Q: The target is a MarR-family DNA-binding transcriptional regulator from Paludibacter.

Target sequence: MIQEKDLYRIKGLLSNNLCSNLKSPFNKTASLRKIRISSEQFQVLGFLRKGKPMSQKRLCELTRRDKPSVTRLLDKLEAKSLVKREADVTDKRIKNISITELGIREFEKVSHITDDLIKSAMEDIDSNQLLIFNSVLNNILNNLAVKAN

Starting antibody Fv, numbered sequentially along each chain: VH: DVQLQESGPSLVKPSQTLSLTCSVTGDPEDGYFVSWIRKFPGNRLEYMGYVIYDDSRYYNPSLKSRISITRDTSKNQYYLDLNSVTTEDTATYYCANFTLSYWGQGTLVTVSA VL: DIVLTQSPATLSVTPGNSVSLSCRASQSVDEDLHWYQQKSHESPRLLIKYADFRMSGIPSRFSGSGSGTDFTLSINSVETEDFGMYFCQQTKDQLNTFGGGTKLEIK

The predicted pose of the binder on its target:
């Protein structure tokens, strides 16, 4: 049984507190390293980084964003030469989105900043407790995905 | 995780083409990029170039007229061809992913008459 | 072209002592400077990305610093397994140039 004080703290962490405490050191480092992309653009690059070109429809599904929103993100990324759009070889009406060399390097820079912050945040935490935490987070995310359907 | 393995001849005669294969297993973290790097006697490393999923390629300008990097996606294999070799091309050849976080074992190629 | 100069060429050290390895770029590479270790009969191993980000699985005795043209790899309390070659590499441009290396050897 969760006590009221513990539930209040969990609610604060899940909603905003953890994100806010990570954003300030991230933004400071990102400014010093001249990072050119937003968090939404970083997410899109992350899906594309695994290498396979994919359709805009697939990106909408993965990002949980509508087509106009994804189109705007892709337009900005393409203007920065971080992605490219090419007609599908089997169906010219389909545009395949792929990451460029510059896109991979930009993703890698942002990823290293976030990884360094996460390592620092998890310093001296027992590995078994991190495994339990990960399992709990995945269960919470799965519960939310079921309710969204 | 990804594993890379170089294969090809260990001895090539001058003026011939050096041809190596990189076989990749697993899913590279940085897409379908494969880089080729070589290490000369005397421990000097040289980045040779890369090929990516859409066949976009980069070749080091010092090699540009002699190098070709290609791939066969059905076999998950990547190829290095270096034309008109001389004894100066004797080196250990490595394949790696684009960000150089995973490397093959390397294969020594000797160019000798 | 960007040239990376590593110094010293050879560094002799008694295990337990700390060392610093230098990499100097002929022009600014911002933070796009990476460090690799290569032991005898092994492939290069990525230690540090983007000047100061230590890769997963790399011991905390390794650290990197610098930006622009001057970079340092520090090894606090060198262990016998640390002996070998160390290379810096820049990715500011597509040449992806490596430095000439520093050999770390037992004194």
């Amino acid at each position: 049984m969760i006590q009221e004080k513990d539930l209040y703290r969990i609610k604060g962490l899940l909603s905003n507190n953890l994100c806010s405490n990570l954003k300030s050191p991230f933004n400071k480092t990102a400014s010093l390293r001249k990072i050119r992309i937003s968090s939404e653009q970083f997410q899109v690059l992350g899906f594309l980084r695994k290498g396979k070109p994919m359709s805009q429809k697939r990106l909408c599904e993965l990002t949980r964003r509508d087509k106009p929103s994804v189109t705007r993100l892709l337009d900005k990324l393409e203007a920065k030469s971080l992605v490219k759009r090419e007609a599908d070889v089997t169906d010219k009406r389909i545009k395949n989105i792929s990451i460029t060399e510059l896109g991979i390097r930009e993703f890698e820079k942002v990823s290293h900043i976030t990884d360094d912050l996460i390592k620092s945040a998890m310093e001296d935490i027992d590995s078994n407790q991190l495994l339990i935490f990960n399992s709990v987070l995945n269960n919470i995310l799965n519960n939310l995905a079921v309710k969204a359907n | 995780d990804v594993q890379l393995q170089e294969s090809g001849p260990s001895l090539v005669k001058p003026s011939q083409t050096l041809s190596l294969t990189c076989s990749v297993t697993g899913d590279p973290e940085d897409g379908y990029f494969v880089s080729w790097i070589r290490k000369f006697p005397g421990n000097r490393l040289e980045y040779m170039g890369y090929v990516i999923y859409d066949d976009s390629r980069y070749y080091n300008p010092s090699l540009k007229s002699r190098i070709s990097i290609t791939r066969d996606t059905s076999k998950n294999q990547y190829y290095l061809d270096l034309n008109s070799v001389t004894t100066e091309d004797t080196a250990t050849y490595y394949c790696a992913n684009f960000t150089l976080s995973y490397w093959g074992q390397g294969t020594l190629v000797t160019v000798s008459a | 072209d960007i040239v990376l100069t590593q110094s010293p060429a050879t560094l002799s050290v008694t295990p337990g002592n700390s060392v610093s390895l230098s990499c100097r770029a002929s022009q600014s590479v911002d933070e796009d400077l990476h460090w690799y270790q290569q032991k005898s009969h092994e492939s290069p191993r990525l230690l540090i990305k983007y000047a100061d980000f230590r890769m997963s699985g790399i011991p905390s005795r390794f650290s990197g610093s610098g930006s622009g043209t001057d970079f340092t790899l520090s090894i606090n309390s060198v262990e016998t397994e640390d002996f070998g070659m160390y290379f810096c590499q820049q990715t500011k441009d597509q040449l992806n140039t490596f430095g000439g290396g520093t050999k770390l050897e037992i004194k």

All structures and binding outcomes here are computational estimates, and none has been measured.

What happens with light K49W, Y50F and N96G together?

A: This variant is predicted to destabilize the complex severely. In the starting design, light Lys49, in the framework, forms a salt bridge with target Glu108 and rests against His112. Light Tyr50 in CDR-L2 hydrogen-bonds to target Glu108 and the Arg33 backbone, and light Asn96 in CDR-L3 hydrogen-bonds to target Arg105. The mutations remove a charge, a hydroxyl and an amide at once, and no reliable binding arrangement emerges. Their individual effects cannot be separated.

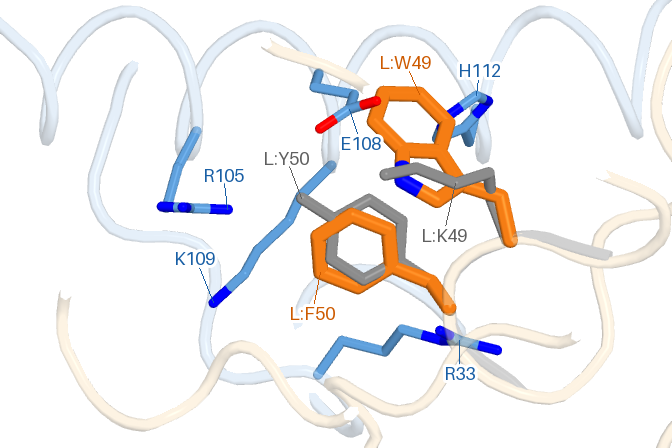
Light Y50F and K49W are laid onto the parent's pose near target Arg33, Arg105, Glu108, Lys109 and His112, with old side chains gray, new ones orange and target residues blue. These views use one predicted model apiece and draw its polar contacts as dashes; the discussion ignores those that don't recur across predictions.

Q: How does heavy D27N fare?

A: The prediction is essentially unchanged, so the starting design remains the parent. Heavy Asp27 in CDR-H1 only grazes target Lys50, and the neutral asparagine has no lasting contact. Elsewhere, heavy Tyr53 settles against target Lys52, while light Lys49 sits near the similarly charged target Arg105. The charge at heavy position 27 seems to contribute little.

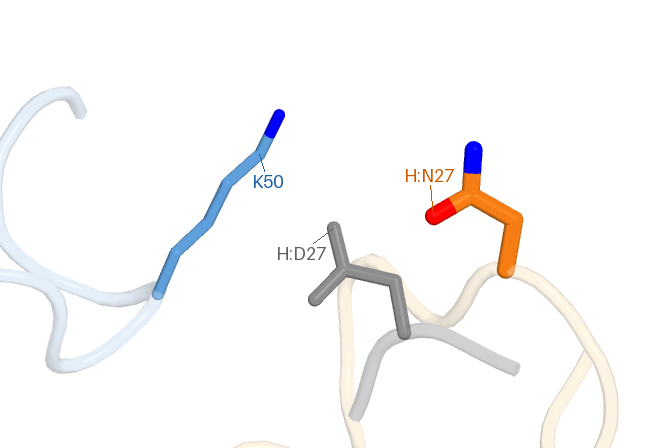
Heavy D27N is shown with target Lys50.

Q: What about light M55S?

A: It comes out far behind in the prediction and is dropped. Light Met55 in CDR-L2 lies against target His112, and with serine the model cannot place the antibody with confidence. Methionine's long, nonpolar side chain can cover a histidine ring in a way that a small, polar serine cannot. Losing that cover may explain the result, though methionine could also support its own loop.

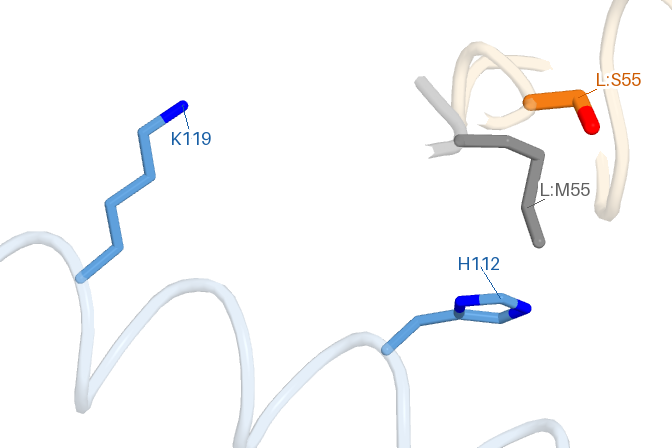
Light M55S is shown with target His112 and Lys119.

Q: And heavy D30L?

A: Predicted stability stays about level, and the parent is kept. Heavy Asp30 in CDR-H1 has only glancing contact with target Arg49 and Ile104. Leucine packs against both and reaches target Phe107, while heavy Tyr53 again meets target Lys52. A nonpolar side chain looks well suited to this patch, but the extra contact brings no clear gain.

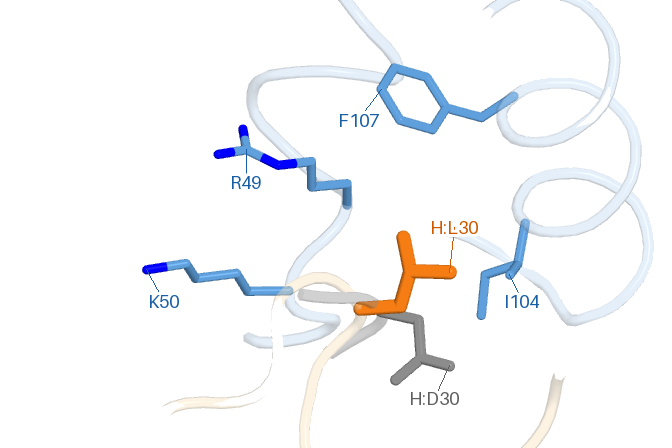
Heavy D30L is shown with target Arg49, Lys50, Ile104 and Phe107.

Q: What does light E31D do?

A: It is predicted to stabilize the complex, and this variant becomes the parent. Light Glu31 in CDR-L1 simply leans on target Arg33, whereas aspartate forms salt bridges with Arg33 and Lys109. The charge is the same and the side chain is one methylene shorter, which apparently puts the carboxylate in a better position between these basic residues.

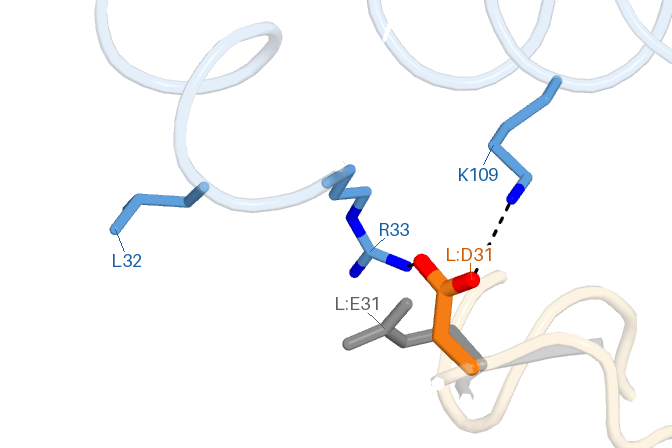
Light E31D is shown with target Leu32, Arg33 and Lys109.

Q: How about heavy Y53R with light D30E and F53Y?

A: The combination falls far behind the parent in the prediction and is discarded. Heavy Tyr53 in CDR-H2 lies along the target loop of Gly51, Lys52 and Pro53. Light Asp30 in CDR-L1 brushes target Lys34, and light Phe53 in CDR-L2 covers target Arg33, His112, Ile113 and Asp116. The variant has no dependable pose. Replacing a flat ring with a positive charge beside target Lys52 could be costly, but that mutation is not tested alone.

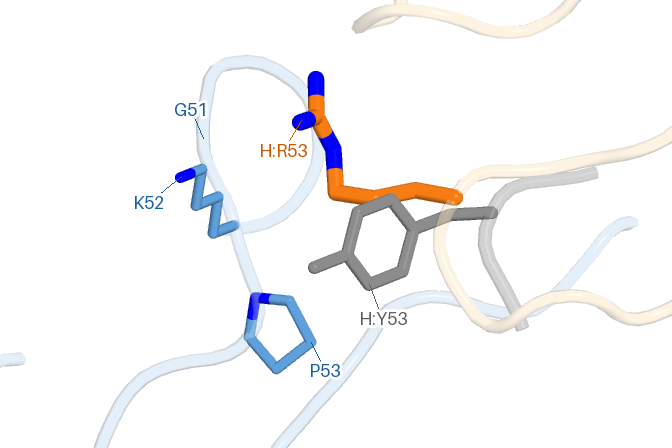
Heavy Y53R is shown with target Gly51, Lys52 and Pro53.

Q: What is the result of light D52T?

A: This variant comes out ahead in the prediction and takes over as the parent. Light Asp52 in CDR-L2 forms a salt bridge with target Arg33, and threonine replaces it with a hydrogen bond. The contacts alone do not explain why that helps. Since light Asp31 already pairs with Arg33, a neutral partner may satisfy the arginine without crowding negative charges around it.

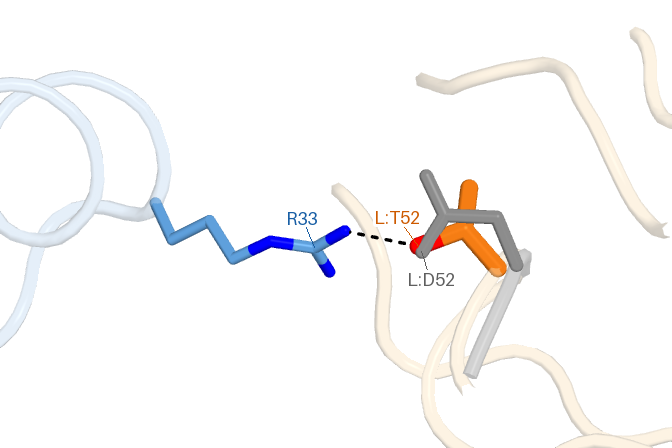
Light D52T is shown with target Arg33.

Q: Suppose heavy T99L is combined with light F53Y and T91S?

A: Together they are predicted to destabilize the complex, so the parent stands. Heavy Thr99 in CDR-H3 packs against target Glu108, and leucine extends that contact to Ile104. Light Tyr53 keeps the phenylalanine's contacts and adds a hydrogen bond to target Arg33. However, light Thr91 in CDR-L3 rests on target Arg105, which the smaller serine hardly reaches, and heavy Ser56 loses its hydrogen bond to target Lys84. The losses may outweigh the additions, though no single mutation can be blamed.

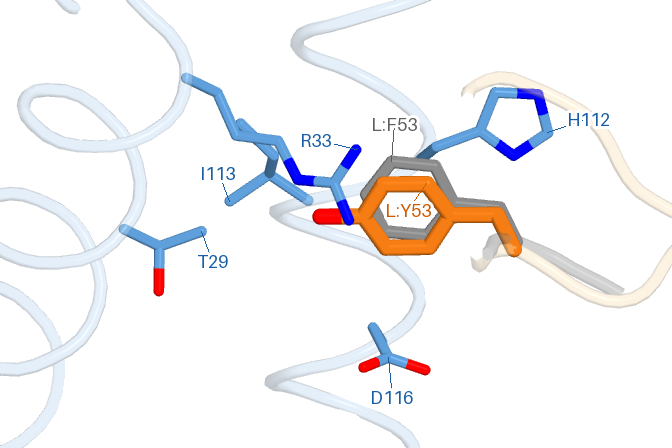
Light F53Y is shown with target Thr29, Arg33, His112, Ile113 and Asp116.

Q: Where does light Y50I land?

A: Far behind in the prediction, and it is not kept. In the parent, light Tyr50 hydrogen-bonds to target Glu108 and to the backbones of Arg33 and Arg105, while packing against Glu108, Lys109 and His112. With isoleucine, no convincing complex is modelled. A branched aliphatic side chain offers neither the broad ring nor the hydroxyl, so tyrosine's mix of shape and polarity probably matters here.

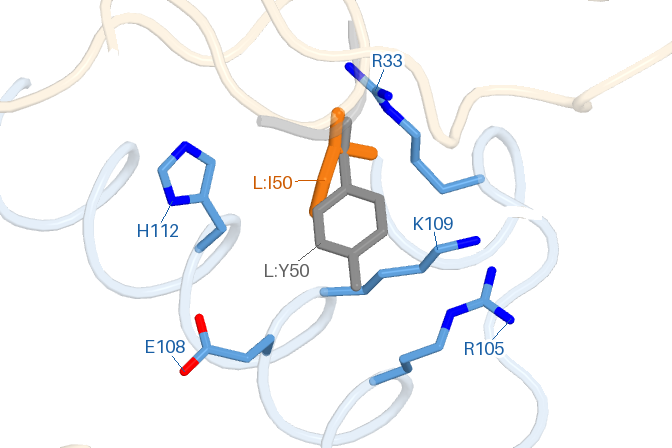
Light Y50I is shown with target Arg33, Arg105, Glu108, Lys109 and His112.

Q: What comes of heavy G31E and D54G with light Q94R?

A: The predicted stability hardly moves, and the parent is retained. Heavy Gly31 in CDR-H1 skims target Arg49 and Lys50, and glutamate only skims Lys50. Glycine at heavy position 54 in CDR-H2 gives up the aspartate's salt bridge with target Lys84. In CDR-L3, light Gln94 scarcely reaches target Glu101, but arginine forms a salt bridge with it, and heavy Tyr50 gains a hydrogen bond to the same glutamate. These changes may cancel, or each may matter little.

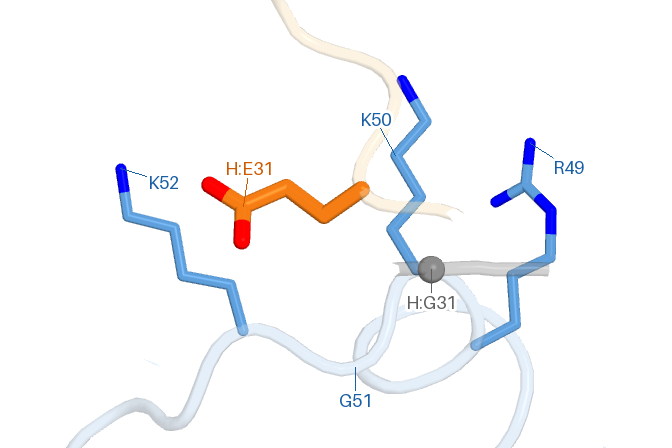
Heavy G31E is shown with target Arg49, Lys50, Gly51 and Lys52.

Q: And heavy Y50I and T99Q with light N96D?

A: A large destabilization is predicted, and none of these is carried forward. In the parent, heavy Tyr50 in CDR-H2 packs against target Glu101, heavy Thr99 sits against target Glu108, and light Asn96 hydrogen-bonds to target Arg105. All these partners lie along one helix, and the variant's placement becomes uncertain. Aspartate might seem a natural match for Arg105, but its own effect is hidden by the accompanying mutations.

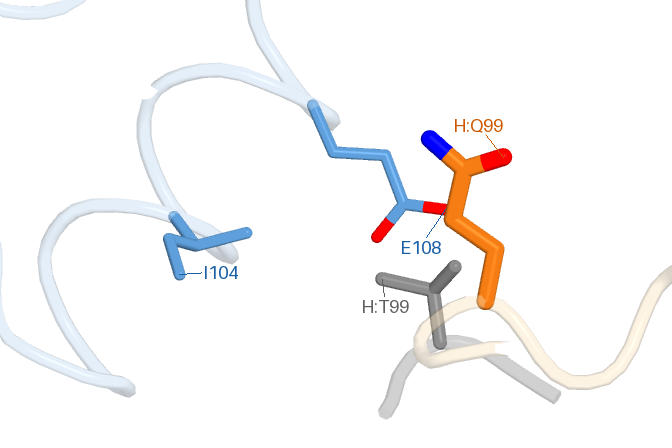
Heavy T99Q is shown with target Ile104 and Glu108.

Q: How does heavy Y32D turn out?

A: It trails the parent by a wide margin in the prediction and is set aside. Heavy Tyr32 in CDR-H1 makes only faint contact with target Lys50 in this parent, yet the aspartate variant has no trustworthy pose. So little contact does not account for so large an effect. The ring may help hold the antibody's loops in shape.

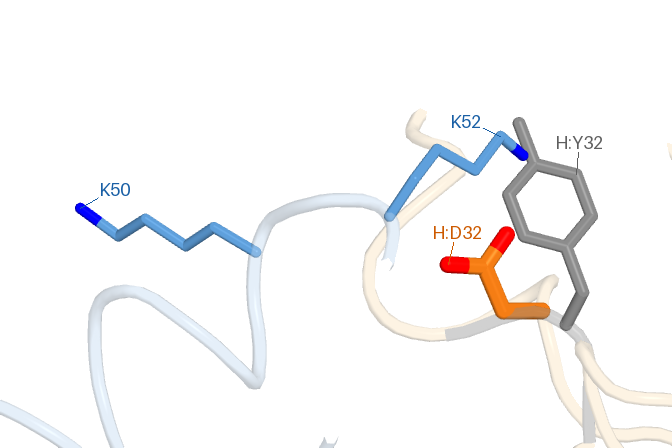
Heavy Y32D is shown with target Lys50 and Lys52.

Q: What happens with heavy E29D, F33H and D54S?

A: This set is predicted to stabilize the complex and gives the new parent. In CDR-H1, heavy Glu29 is only just in touch with target Arg49, while aspartate forms a salt bridge with it. Heavy His33 keeps the phenylalanine's packing against target Ile104 and adds a hydrogen bond to the Arg49 backbone, something a phenyl ring cannot do.

In CDR-H2, heavy Ser54 gives up the salt bridge with target Lys84 and only brushes Gly51, Lys84, Ser98 and Ile99. Heavy Ser56 also loses its hydrogen bond to that lysine, while heavy Ile52 gains packing against target Thr100 and Ile104. The closer fit around Arg49 and Ile104 plausibly outweighs the losses, but the credit belongs to the whole set.

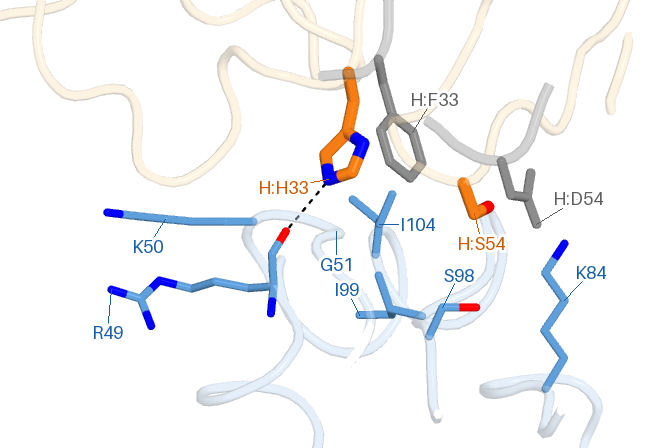
Heavy F33H and D54S are shown with target Arg49, Lys50, Gly51, Lys84, Ser98, Ile99 and Ile104.

Q: What about heavy D27E?

A: It is about even with the parent in the prediction and is not adopted. Heavy Asp27 now forms a salt bridge with target Lys50, which the longer glutamate merely grazes. As with the earlier asparagine, changing this residue has little effect, suggesting that the pairing is peripheral.

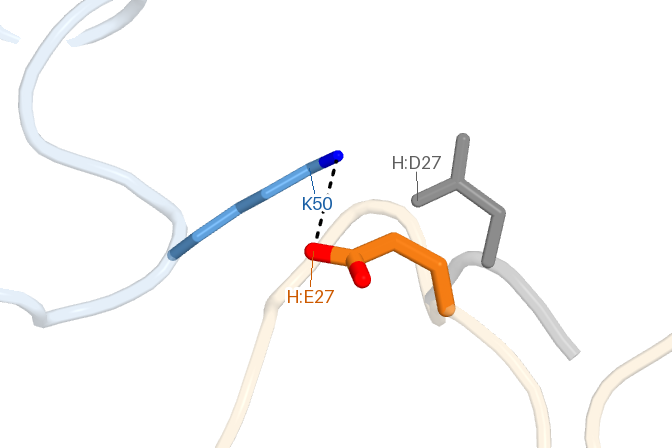
Heavy D27E is shown with target Lys50.

Q: Which design is best overall?

A: The one carrying heavy E29D, F33H and D54S with light E31D and D52T. It comes out far ahead of the start in the prediction, with a confidently modelled interface.

Its sequence is: VH: DVQLQESGPSLVKPSQTLSLTCSVTGDPDDGYHVSWIRKFPGNRLEYMGYVIYSDSRYYNPSLKSRISITRDTSKNQYYLDLNSVTTEDTATYYCANFTLSYWGQGTLVTVSA VL: DIVLTQSPATLSVTPGNSVSLSCRASQSVDDDLHWYQQKSHESPRLLIKYATFRMSGIPSRFSGSGSGTDFTLSINSVETEDFGMYFCQQTKDQLNTFGGGTKLEIK

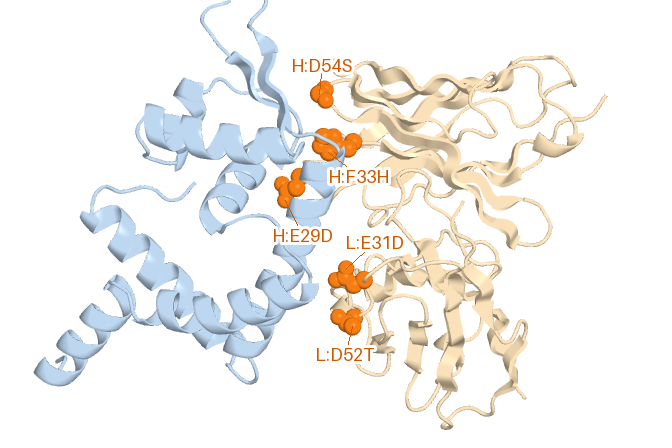
The whole final complex is shown with the target pale blue, the binder pale orange and the side chains that differ from the start as orange spheres.

Q: What does this target want from a binder?

A: The predictions favor close coverage of the target helix running from Glu101 to Asp116. On the light chain, that means tyrosine at 50 for packing and hydrogen bonds, and methionine at 55 against target His112. Light Lys49, Phe53, Thr91 and Asn96 and heavy Tyr50, Ile52, Phe98 and Thr99 complete this surface, although none is tested alone.

At the basic patch of target Arg33 and Lys109, they favor a short acid at light 31 and a neutral hydrogen-bonding threonine at light 52. Around target Arg49 and Ile104, they favor heavy Asp29 and His33, as a set with Ser54. Salt bridges to target Lys50 and Lys84 appear dispensable.

The predictions argue against an aliphatic replacement for light Tyr50, a small polar one for light Met55, and an acid in place of heavy Tyr32. They also discourage changing several helix-facing residues at once, since every such variant falls behind.